A binder for this site had to cover a chemically mixed surface, where aromatic and aliphatic side chains from helices, strands and loops lay among charged groups and exposed backbone. Burying nonpolar surface is generally favorable, but a polar group stripped of water needs a new partner, and the problem was to satisfy both demands at once. The target was a type II toxin-antitoxin system HicB family antitoxin from Bacteria candidate phyla, and the binder was a nanobody. All structures and outcomes described here came from a structural model, so they are plausible predictions that no experiment has checked.

Target sequence: MTLRTQQFIEKMLGQAEYKLDDSIGEWIGWVDGFPGVYAQGEDVETVRQQLAEVLEEYLFLSFQKKQEVPGFELKILHHAEAN

Starting nanobody: QVQLVESGGGLVQAGDSLRLSCAASGRTSSNYAMGWFRQALGKEREFVAVIYVRIGSTYYTDSVKGRFTISRDNAKNTVYLQMNSLKPEDTAVYYCARLKPHWFPGGDPDSPSTYWGQGTQVTVSS

Backbone model:
């Protein structure tokens, strides 16, 4: 995983939303605009760590399929010459 | 085990509406995504719509945005696809699926934890 990818994940984790889900008595967390980026657990820190792992998987699969990632410029991955 | 049964398909004219239902039987966790896929004759199965049941967020393939709406009734363990302004190109067998909560549009829906319905035919004549 590149440094830019790690920085993006940390940025998105800073924007994650958390809620105590009444129906299961656990915390849930998600990143708005990222379908499938969801986690649950006994406290917010556990959920945050799981969200980091889900985000990493989301990016990996998105890059593999050449799909756009909200807020992450694909040029970063192919822009080495222009720097 | 989880069983999914689609219903509500049929033959309609272009511009008509249909509402598909996907009833889940058996014990259902509320920690999954529920999706609709479709397969036209001679084509590969494609993603149509998904709902992430814990969050309530929904996502659609571009060709159905503004015309189709996915929703869920937790009390009945049923997911719906409201299909408005139908076009002949919407003709396909529609399948519902229960997907892992981390599945994302564009990802491969086939996995050991994915459950598929048997499909319901939607035919839209001009």
């Amino acid at each position: 995983m590149t440094l830019r990818t790690q920085q993006f994940i940390e940025k998105m984790l800073g924007q994650a939303e958390y809620k105590l889900d009444d129906s299961i008595g656990e915390w849930i967390g998600w990143v708005d605009g990222f379908p499938g980026v969801y986690a649950q657990g006994e406290d917010v820190e556990t959920v945050r760590q799981q969200l980091a792992e889900v985000l990493e998987e989301y990016l990996f699969l998105s890059f593999q399929k050449k799909q756009e990632v909200p807020g992450f410029e694909l040029k970063i991955l192919h822009h080495a010459e222009a720097n | 085990q989880v069983q999914l049964v689609e219903s509500g398909g049929g033959l309609v004219q272009a511009g008509d509406s249909l509402r598909l239902s996907c009833a889940a039987s058996g014990r259902t966790s509320s920690n999954y995504a529920m999706g609709w896929f479709r397969q036209a004759l001679g084509k590969e199965r494609e993603f149509v719509a998904v709902i992430y049941v814990r969050i309530g967020s929904t996502y659609y393939t571009d060709s159905v945005k503004g015309r189709f709406t996915i929703s869920r009734d937790n009390a009945k363990n049923t997911v719906y696809l409201q299909m408005n302004s139908l076009k002949p190109e919407d003709t396909a067998v529609y399948y519902c699926a229960r997907l892992k909560p981390h599945w994302f549009p564009g990802g491969d829906p086939d996995s050991p934890s994915t459950y598929w319905g048997q499909g319901t035919q939607v035919t839209v004549s001009s």

Residues are numbered sequentially along each chain, without an antibody numbering scheme, and CDR1, CDR2 and CDR3 are the nanobody's binding loops. Each variant was made from the baseline, the best design so far, and compared with it. The first baseline was the starting nanobody, which could not be placed reliably on the target.

The first variant carried arginine in place of Ser30 in CDR1 and isoleucine in place of Arg54 in CDR2. The pair was predicted to be harmless but brought no gain, so it was not kept. Ile54 rested against the target's Ile28, while Arg30 found no lasting partner.

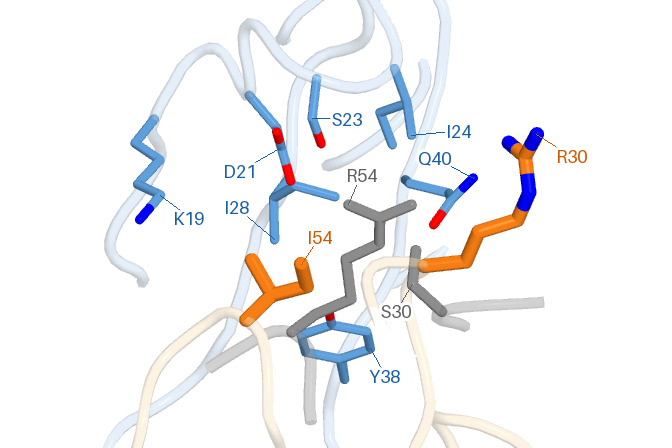
Isoleucine in place of Arg54 and arginine in place of Ser30, with old side chains gray, new ones orange, and target residues, including Ile24, Ile28, Tyr38 and Gln40, blue. Throughout, dashed lines are the polar contacts of just the one model drawn; the text counts only contacts that most of the models share.

Arginine in place of Tyr59 in CDR2, together with asparagine in place of Gly107 in CDR3, gave a poorer predicted binder. Neither this variant nor the baseline had a dependable position on the target, so contacts could not explain the difference.

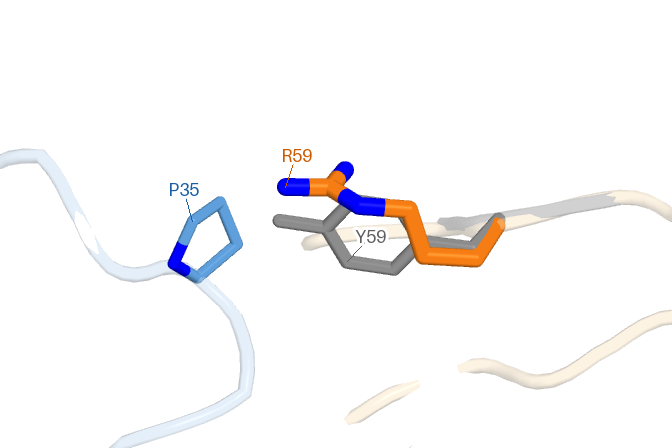
Arginine in place of Tyr59, shown with the target's Pro35 and the old binder laid onto the new pose.

Proline in place of Phe104 in CDR3 was predicted to be harmful. The change removed an aromatic ring and restricted the backbone. Either might have mattered, but the complex remained too uncertain to tell.

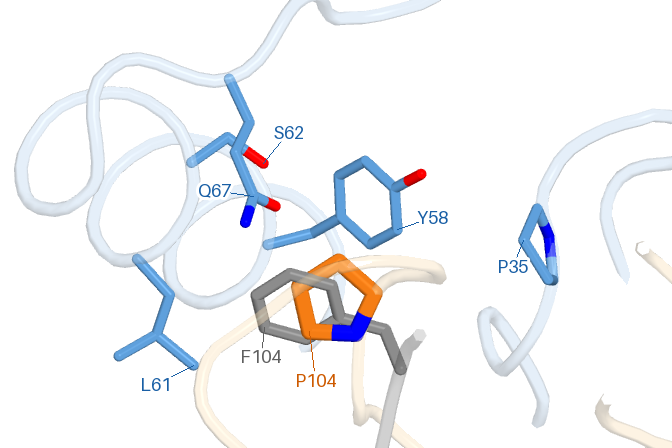
Proline in place of Phe104, with the target's Pro35, Tyr58 and Leu61.

With aspartate in place of Gly107, the nanobody was a poorer predicted binder. A short, charged side chain now occupied a formerly flexible point in CDR3, but no trustworthy arrangement showed what it faced.

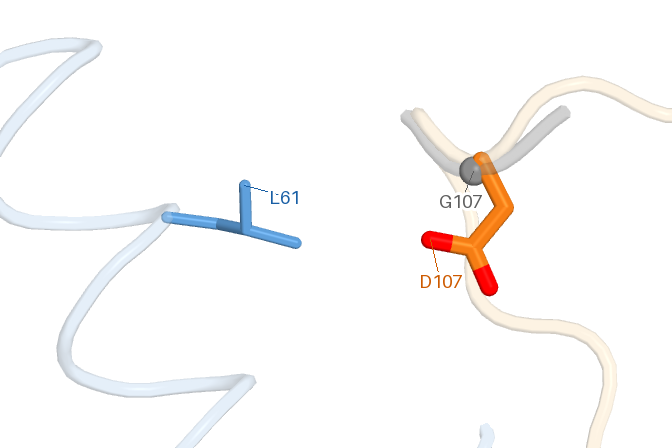
Aspartate in place of Gly107, with the target's Leu61 and the old binder superimposed on the new pose.

Tyrosine in place of His102 and glutamine in place of Trp103, neighbors in CDR3, were together predicted to be harmful. The binding mode stayed unresolved, and neither change could be singled out.

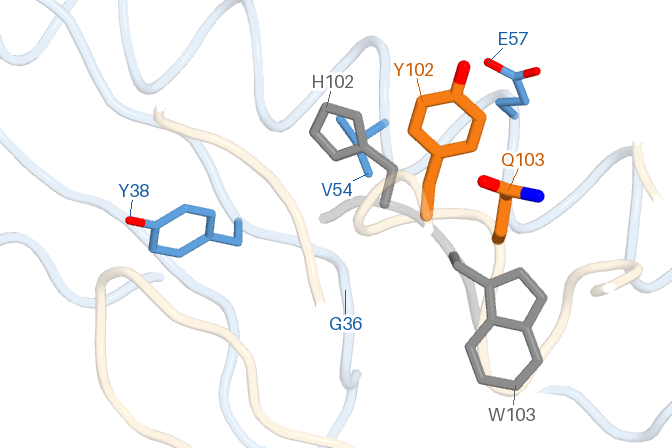
Tyrosine in place of His102 and glutamine in place of Trp103, with the target's Gly36, Tyr38, Val54 and Glu57.

A variant with phenylalanine in place of Ile55 in CDR2 and asparagine in place of Phe104 was a poorer predicted binder. One loop gained an aromatic ring and the other lost one, with no reliable contacts to show which mattered.

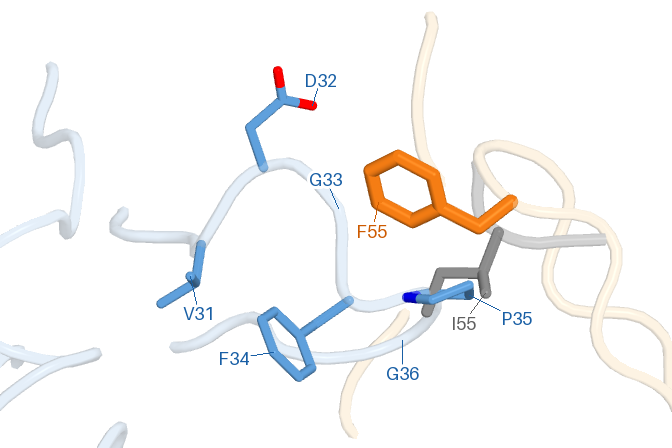
Phenylalanine in place of Ile55, with target residues Val31 through Gly36 and the old binder laid onto the new pose.

Tryptophan in place of Ile55, tried alone, was predicted to be harmful. Both variants with a ring here had now fared worse, suggesting that the position disfavored aromatic bulk, although no well-defined complex supported that inference.

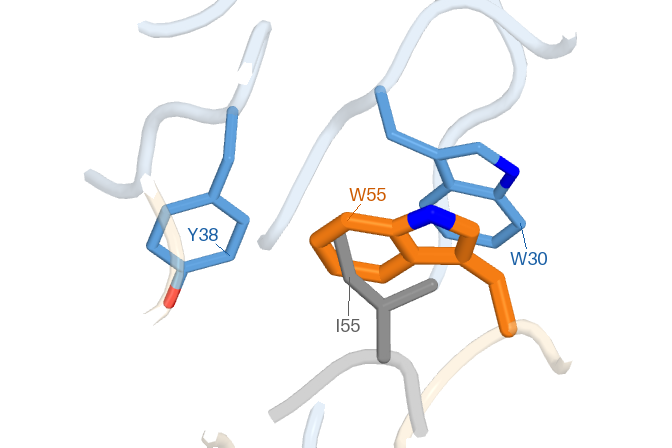
Tryptophan in place of Ile55, with the target's Trp30 and Tyr38.

Glutamate in place of Gly107 was predicted to be helpful, and this variant replaced the starting nanobody as the baseline. The binder now took a definite position, with Glu107 against Leu61 on a target helix. Glutamate has one more methylene group than aspartate or asparagine, so it may have offered the leucine more nonpolar surface while holding its polar end farther away.

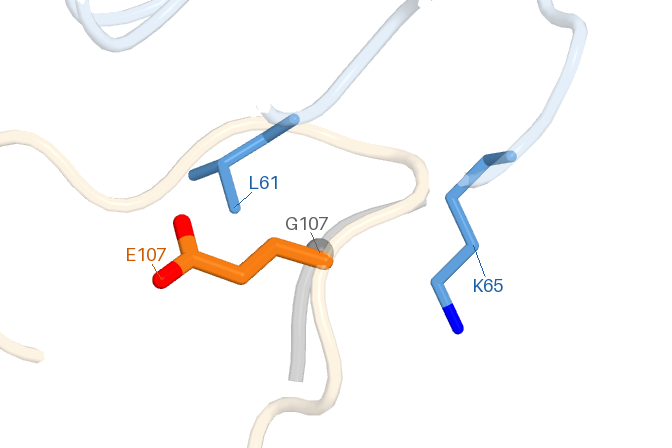
Glutamate in place of Gly107, with the target's Leu61 and Lys65.

Leucine in place of Arg54 made a better predicted binder and was carried forward. The arginine had lain against the target's Ile24 and Ile28 and formed a hydrogen bond to its Gln40. Leucine instead settled against the target's Tyr38 and Gln40, both on a strand. A compact nonpolar side chain apparently suited this surface well enough to outweigh the lost hydrogen bond. Isoleucine had brought no gain earlier, but in a different background and alongside another change.

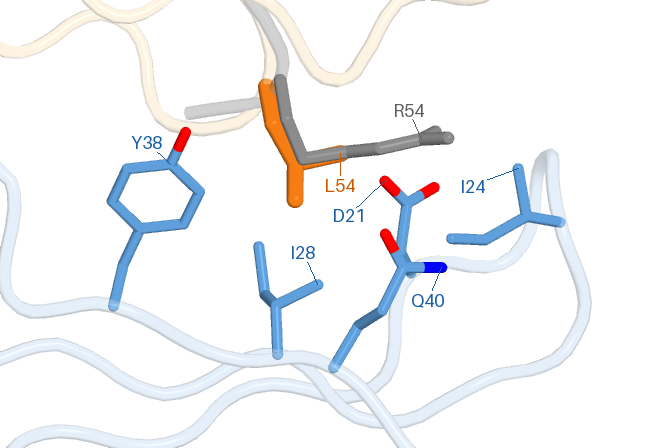
Leucine in place of Arg54, with the target's Ile24, Ile28, Tyr38 and Gln40.

Aspartate in place of Gly56 and arginine in place of Ser57, both in CDR2, were jointly predicted to be helpful and entered the baseline. Neither old residue had engaged the target consistently, and Asp56 did not either. Arg57, however, lay against the target's Trp30 and formed a salt bridge with its Asp32. Arginine suits such a pairing because its flat, positive end can meet both a ring and a carboxylate, though this variant alone could not assign the credit. Elsewhere, the backbone hydrogen bond to the target's Tyr38 passed from the binder's Pro101 to His102, and Phe104 left the target's Pro35.

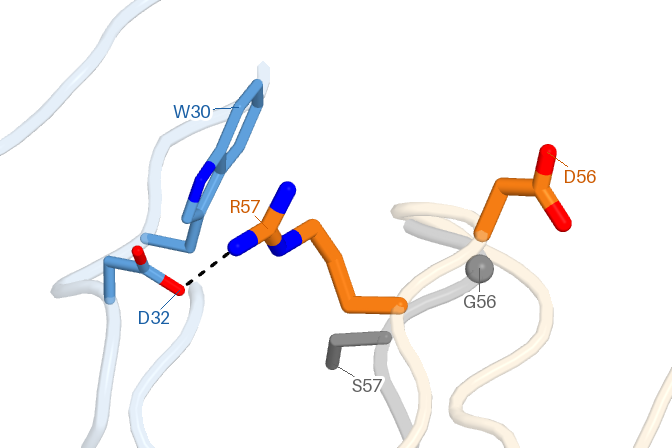
Arginine in place of Ser57 and aspartate in place of Gly56, with the target's Trp30 and Asp32.

Arginine in place of Tyr52 in CDR2 was predicted to be very harmful. The tyrosine had covered the target's Pro35, Gly36 and Tyr38 and made a hydrogen bond to the backbone of that glycine. With arginine, the nanobody could no longer be positioned with confidence. The ring and its hydroxyl probably formed an anchor that a flexible, charged chain could not reproduce.

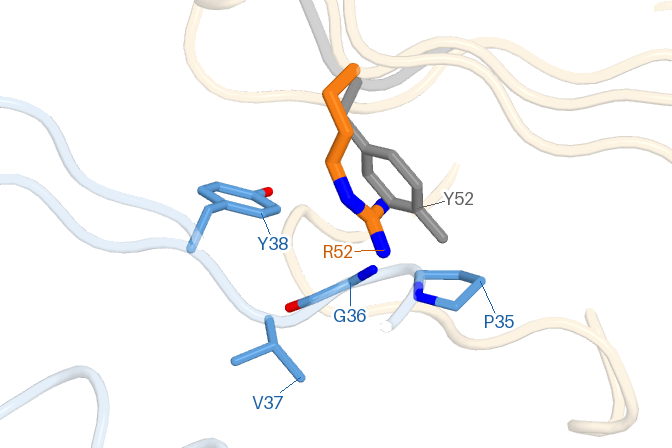
Arginine in place of Tyr52, with target residues Pro35 through Tyr38 and the variant laid onto the earlier design's pose.

Combining glycine in place of Asp56 with leucine in place of Phe104 produced a much poorer predicted binder. Leu104 still met the target's Tyr58 and Leu61, as phenylalanine had, and position 56 had no regular partner in either form. However, the binder's Ile55 lost the target's Ile28, and the His102 backbone lost its bond to the target's Tyr38. A smaller side chain at 104 or a looser CDR2 might have unsettled the interface, but the two effects could not be separated.

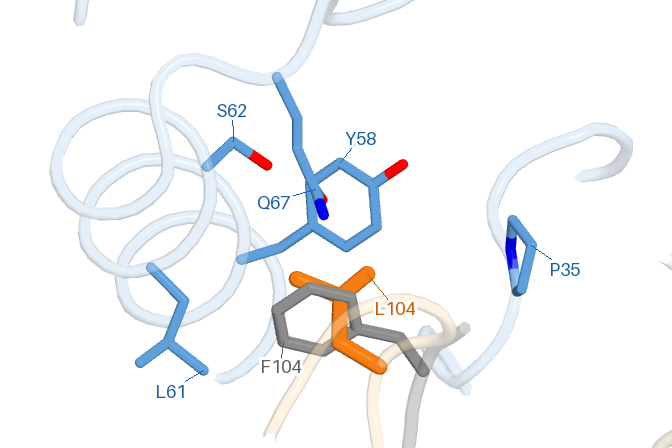
Leucine in place of Phe104, with the target's Pro35, Tyr58 and Leu61.

Isoleucine in place of Leu54, paired with serine in place of Arg57, was predicted to be harmful. In the baseline, Leu54 by now touched the target's Ile28, Tyr38 and Gln40, and isoleucine kept all but Gln40. Serine gave up both the target's Trp30 and the salt bridge to its Asp32. The binder's Phe104 regained the target's Pro35, but Ile55 parted from the target's Ile28, and His102 lost its backbone bond to the target's Tyr38.

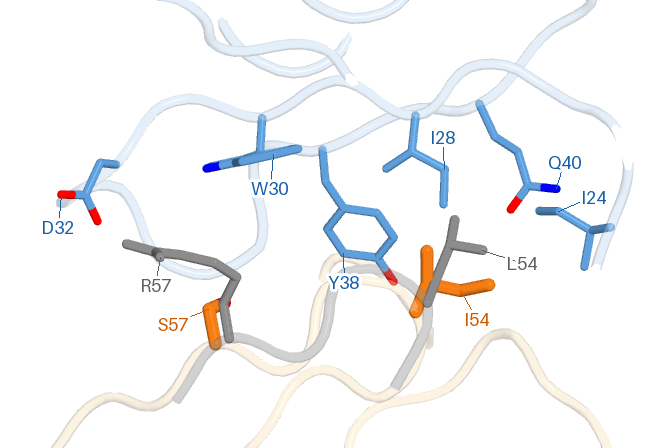
Isoleucine in place of Leu54 and serine in place of Arg57, with the target's Ile28, Trp30, Asp32, Tyr38 and Gln40.

On its own, isoleucine in place of Leu54 was predicted to be harmless, and with no advantage to the change, leucine stayed. Both isomers contacted the target's Ile28, Tyr38 and Gln40. This also clarified the preceding variant, whose decline most likely came from removing Arg57.

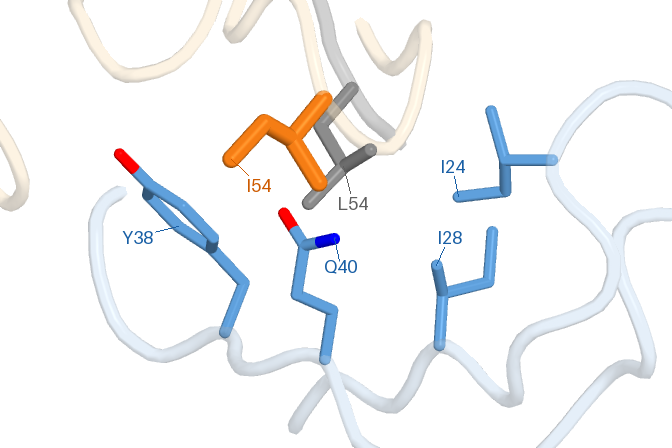
Isoleucine in place of Leu54, with the target's Ile24, Ile28, Tyr38 and Gln40.

The variant with phenylalanine in place of Tyr52 and arginine in place of Gly106 in CDR3 was a poorer predicted binder. Phe52 preserved the ring contacts but, lacking a hydroxyl, lost the bond to the target's Gly36 backbone. Gly106 had only grazed the target's Lys65 and Gln67, whereas arginine leaned on that glutamine and bonded to the backbone of the target's Glu68. Phe104 also gained the target's Gly36 and Val54, and Glu107 regained its Leu61, while Tyr59 lost its contact with the target's Gly33. Added contacts therefore did not guarantee improvement. The missing hydroxyl or the loss of a flexible glycine may have outweighed them.

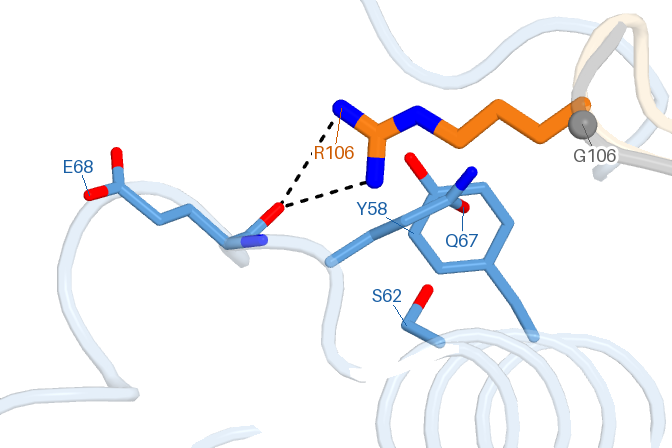
Arginine in place of Gly106, with the target's Tyr58, Ser62, Gln67 and Glu68.

Glycine in place of Pro101 in CDR3 was predicted to be harmful. Proline had only brushed the target's Tyr38, and glycine took over the backbone hydrogen bond to it from His102. Phe104 picked up the target's Gly36, Val54 and Glu57, while Tyr59 lost the target's Gly33. Since proline had touched so little, its value may have lain in holding the loop's shape.

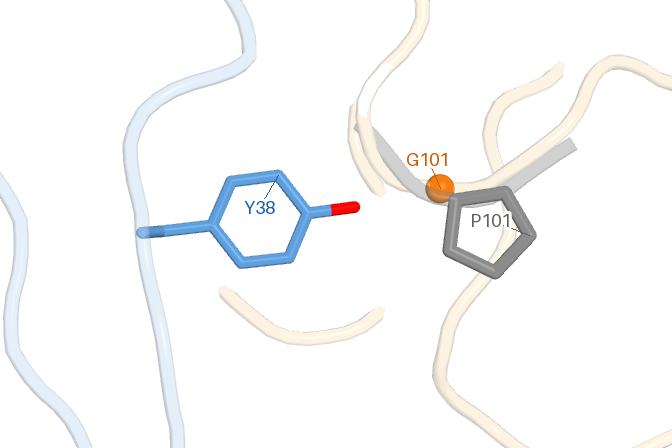
Glycine in place of Pro101, with the target's Tyr38.

Leucine in place of Glu107 and aspartate in place of Ser113, both in CDR3, yielded a better predicted binder, which became the baseline. Glu107 had by this stage made only glancing contact with the target's Lys65, whereas Leu107 sat against its Leu61. Position 113 had no persistent contact before or after, and the backbone bond to the target's Tyr38 returned from His102 to Pro101. Nonpolar packing against Leu61 would fit all the residues tried at 107, although a contribution from Asp113 could not be excluded.

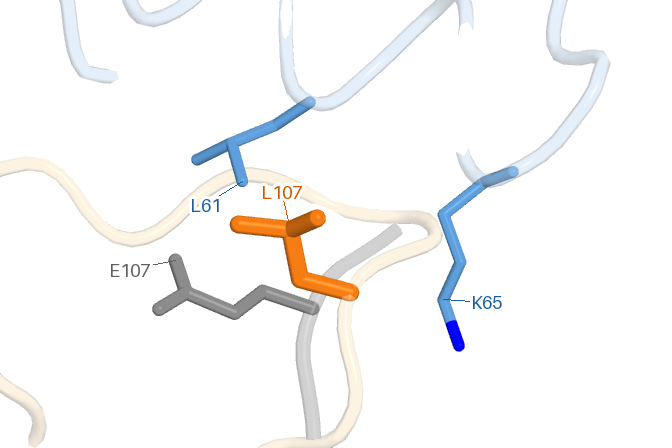
Leucine in place of Glu107, with the target's Leu61 and Lys65.

Methionine in place of Tyr59 and alanine in place of Pro101 were together predicted to be strongly harmful. Met59 kept the target's Pro35 but lost its Gly33, and Ala101 merely skimmed the target's Tyr38, to which the proline backbone had bonded. Tyr52 also lost its bond to the target's Gly36, and Ile55 separated from the target's Ile28 and Trp30. New contacts from the binder's Asn31, Arg57 and His102, to the target's Gln40, Pro35 and Tyr38 backbone respectively, did not compensate. Such scattered effects suggested that the loops had shifted, through either change or both.

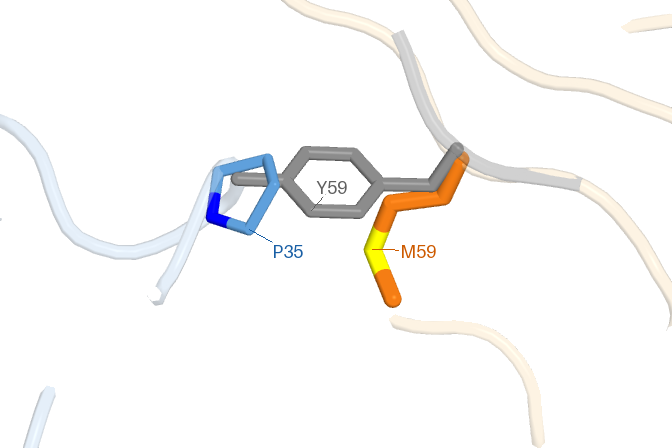
Methionine in place of Tyr59, with the target's Pro35 and the old binder overlaid on the new pose.

The best design overall differed from the start by carrying Leu54, Asp56, Arg57, Leu107 and Asp113. It was a far better predicted binder than the starting nanobody, with moderate confidence in its modelled interface.

Final sequence: QVQLVESGGGLVQAGDSLRLSCAASGRTSSNYAMGWFRQALGKEREFVAVIYVLIDRTYYTDSVKGRFTISRDNAKNTVYLQMNSLKPEDTAVYYCARLKPHWFPGLDPDSPDTYWGQGTQVTVSS

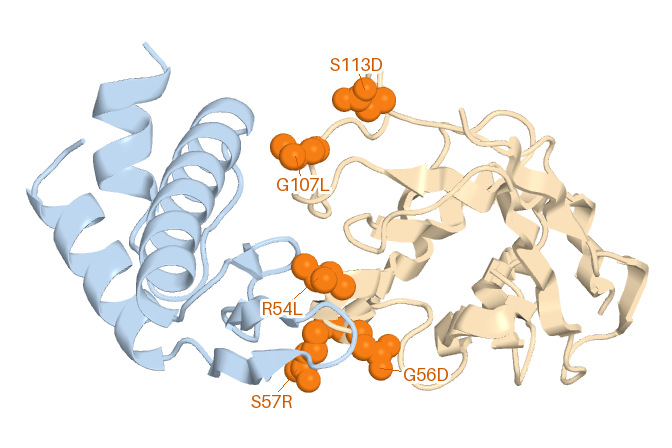
The whole final complex, with the target pale blue, the binder pale orange, and side chains that differ from the start as orange spheres.

The predictions favored an interface carried mainly by CDR2 and CDR3, with Asn31 of CDR1 adding a hydrogen bond to the target's Tyr38. In CDR2, they favored tyrosine at 52 to cover the target's Pro35 and Tyr38 and bond to its Gly36 backbone. They also favored leucine or isoleucine at 54 and isoleucine at 55 over the target's strand surface around Ile28 and Tyr38, and arginine at 57 opposite its Asp32. Tyr59 lay over the target's Gly33 and Pro35 and seemed worth keeping, though it was never changed alone.

In CDR3, the predictions favored proline at 101, phenylalanine at 104 against the target's Pro35, Tyr58 and Leu61, and probably a nonpolar side chain at 107 beside that same leucine. His102 and the Pro105 backbone supplied hydrogen bonds to the target's Gly36 backbone and Gln67 respectively, while the separate value of Asp56 and Asp113 remained unknown. The predictions argued against arginine at 52, aromatic bulk at 55, serine at 57, glycine at 101, proline at 104 and short polar side chains at 107, and against giving up established packing and backbone hydrogen bonds for new contacts elsewhere.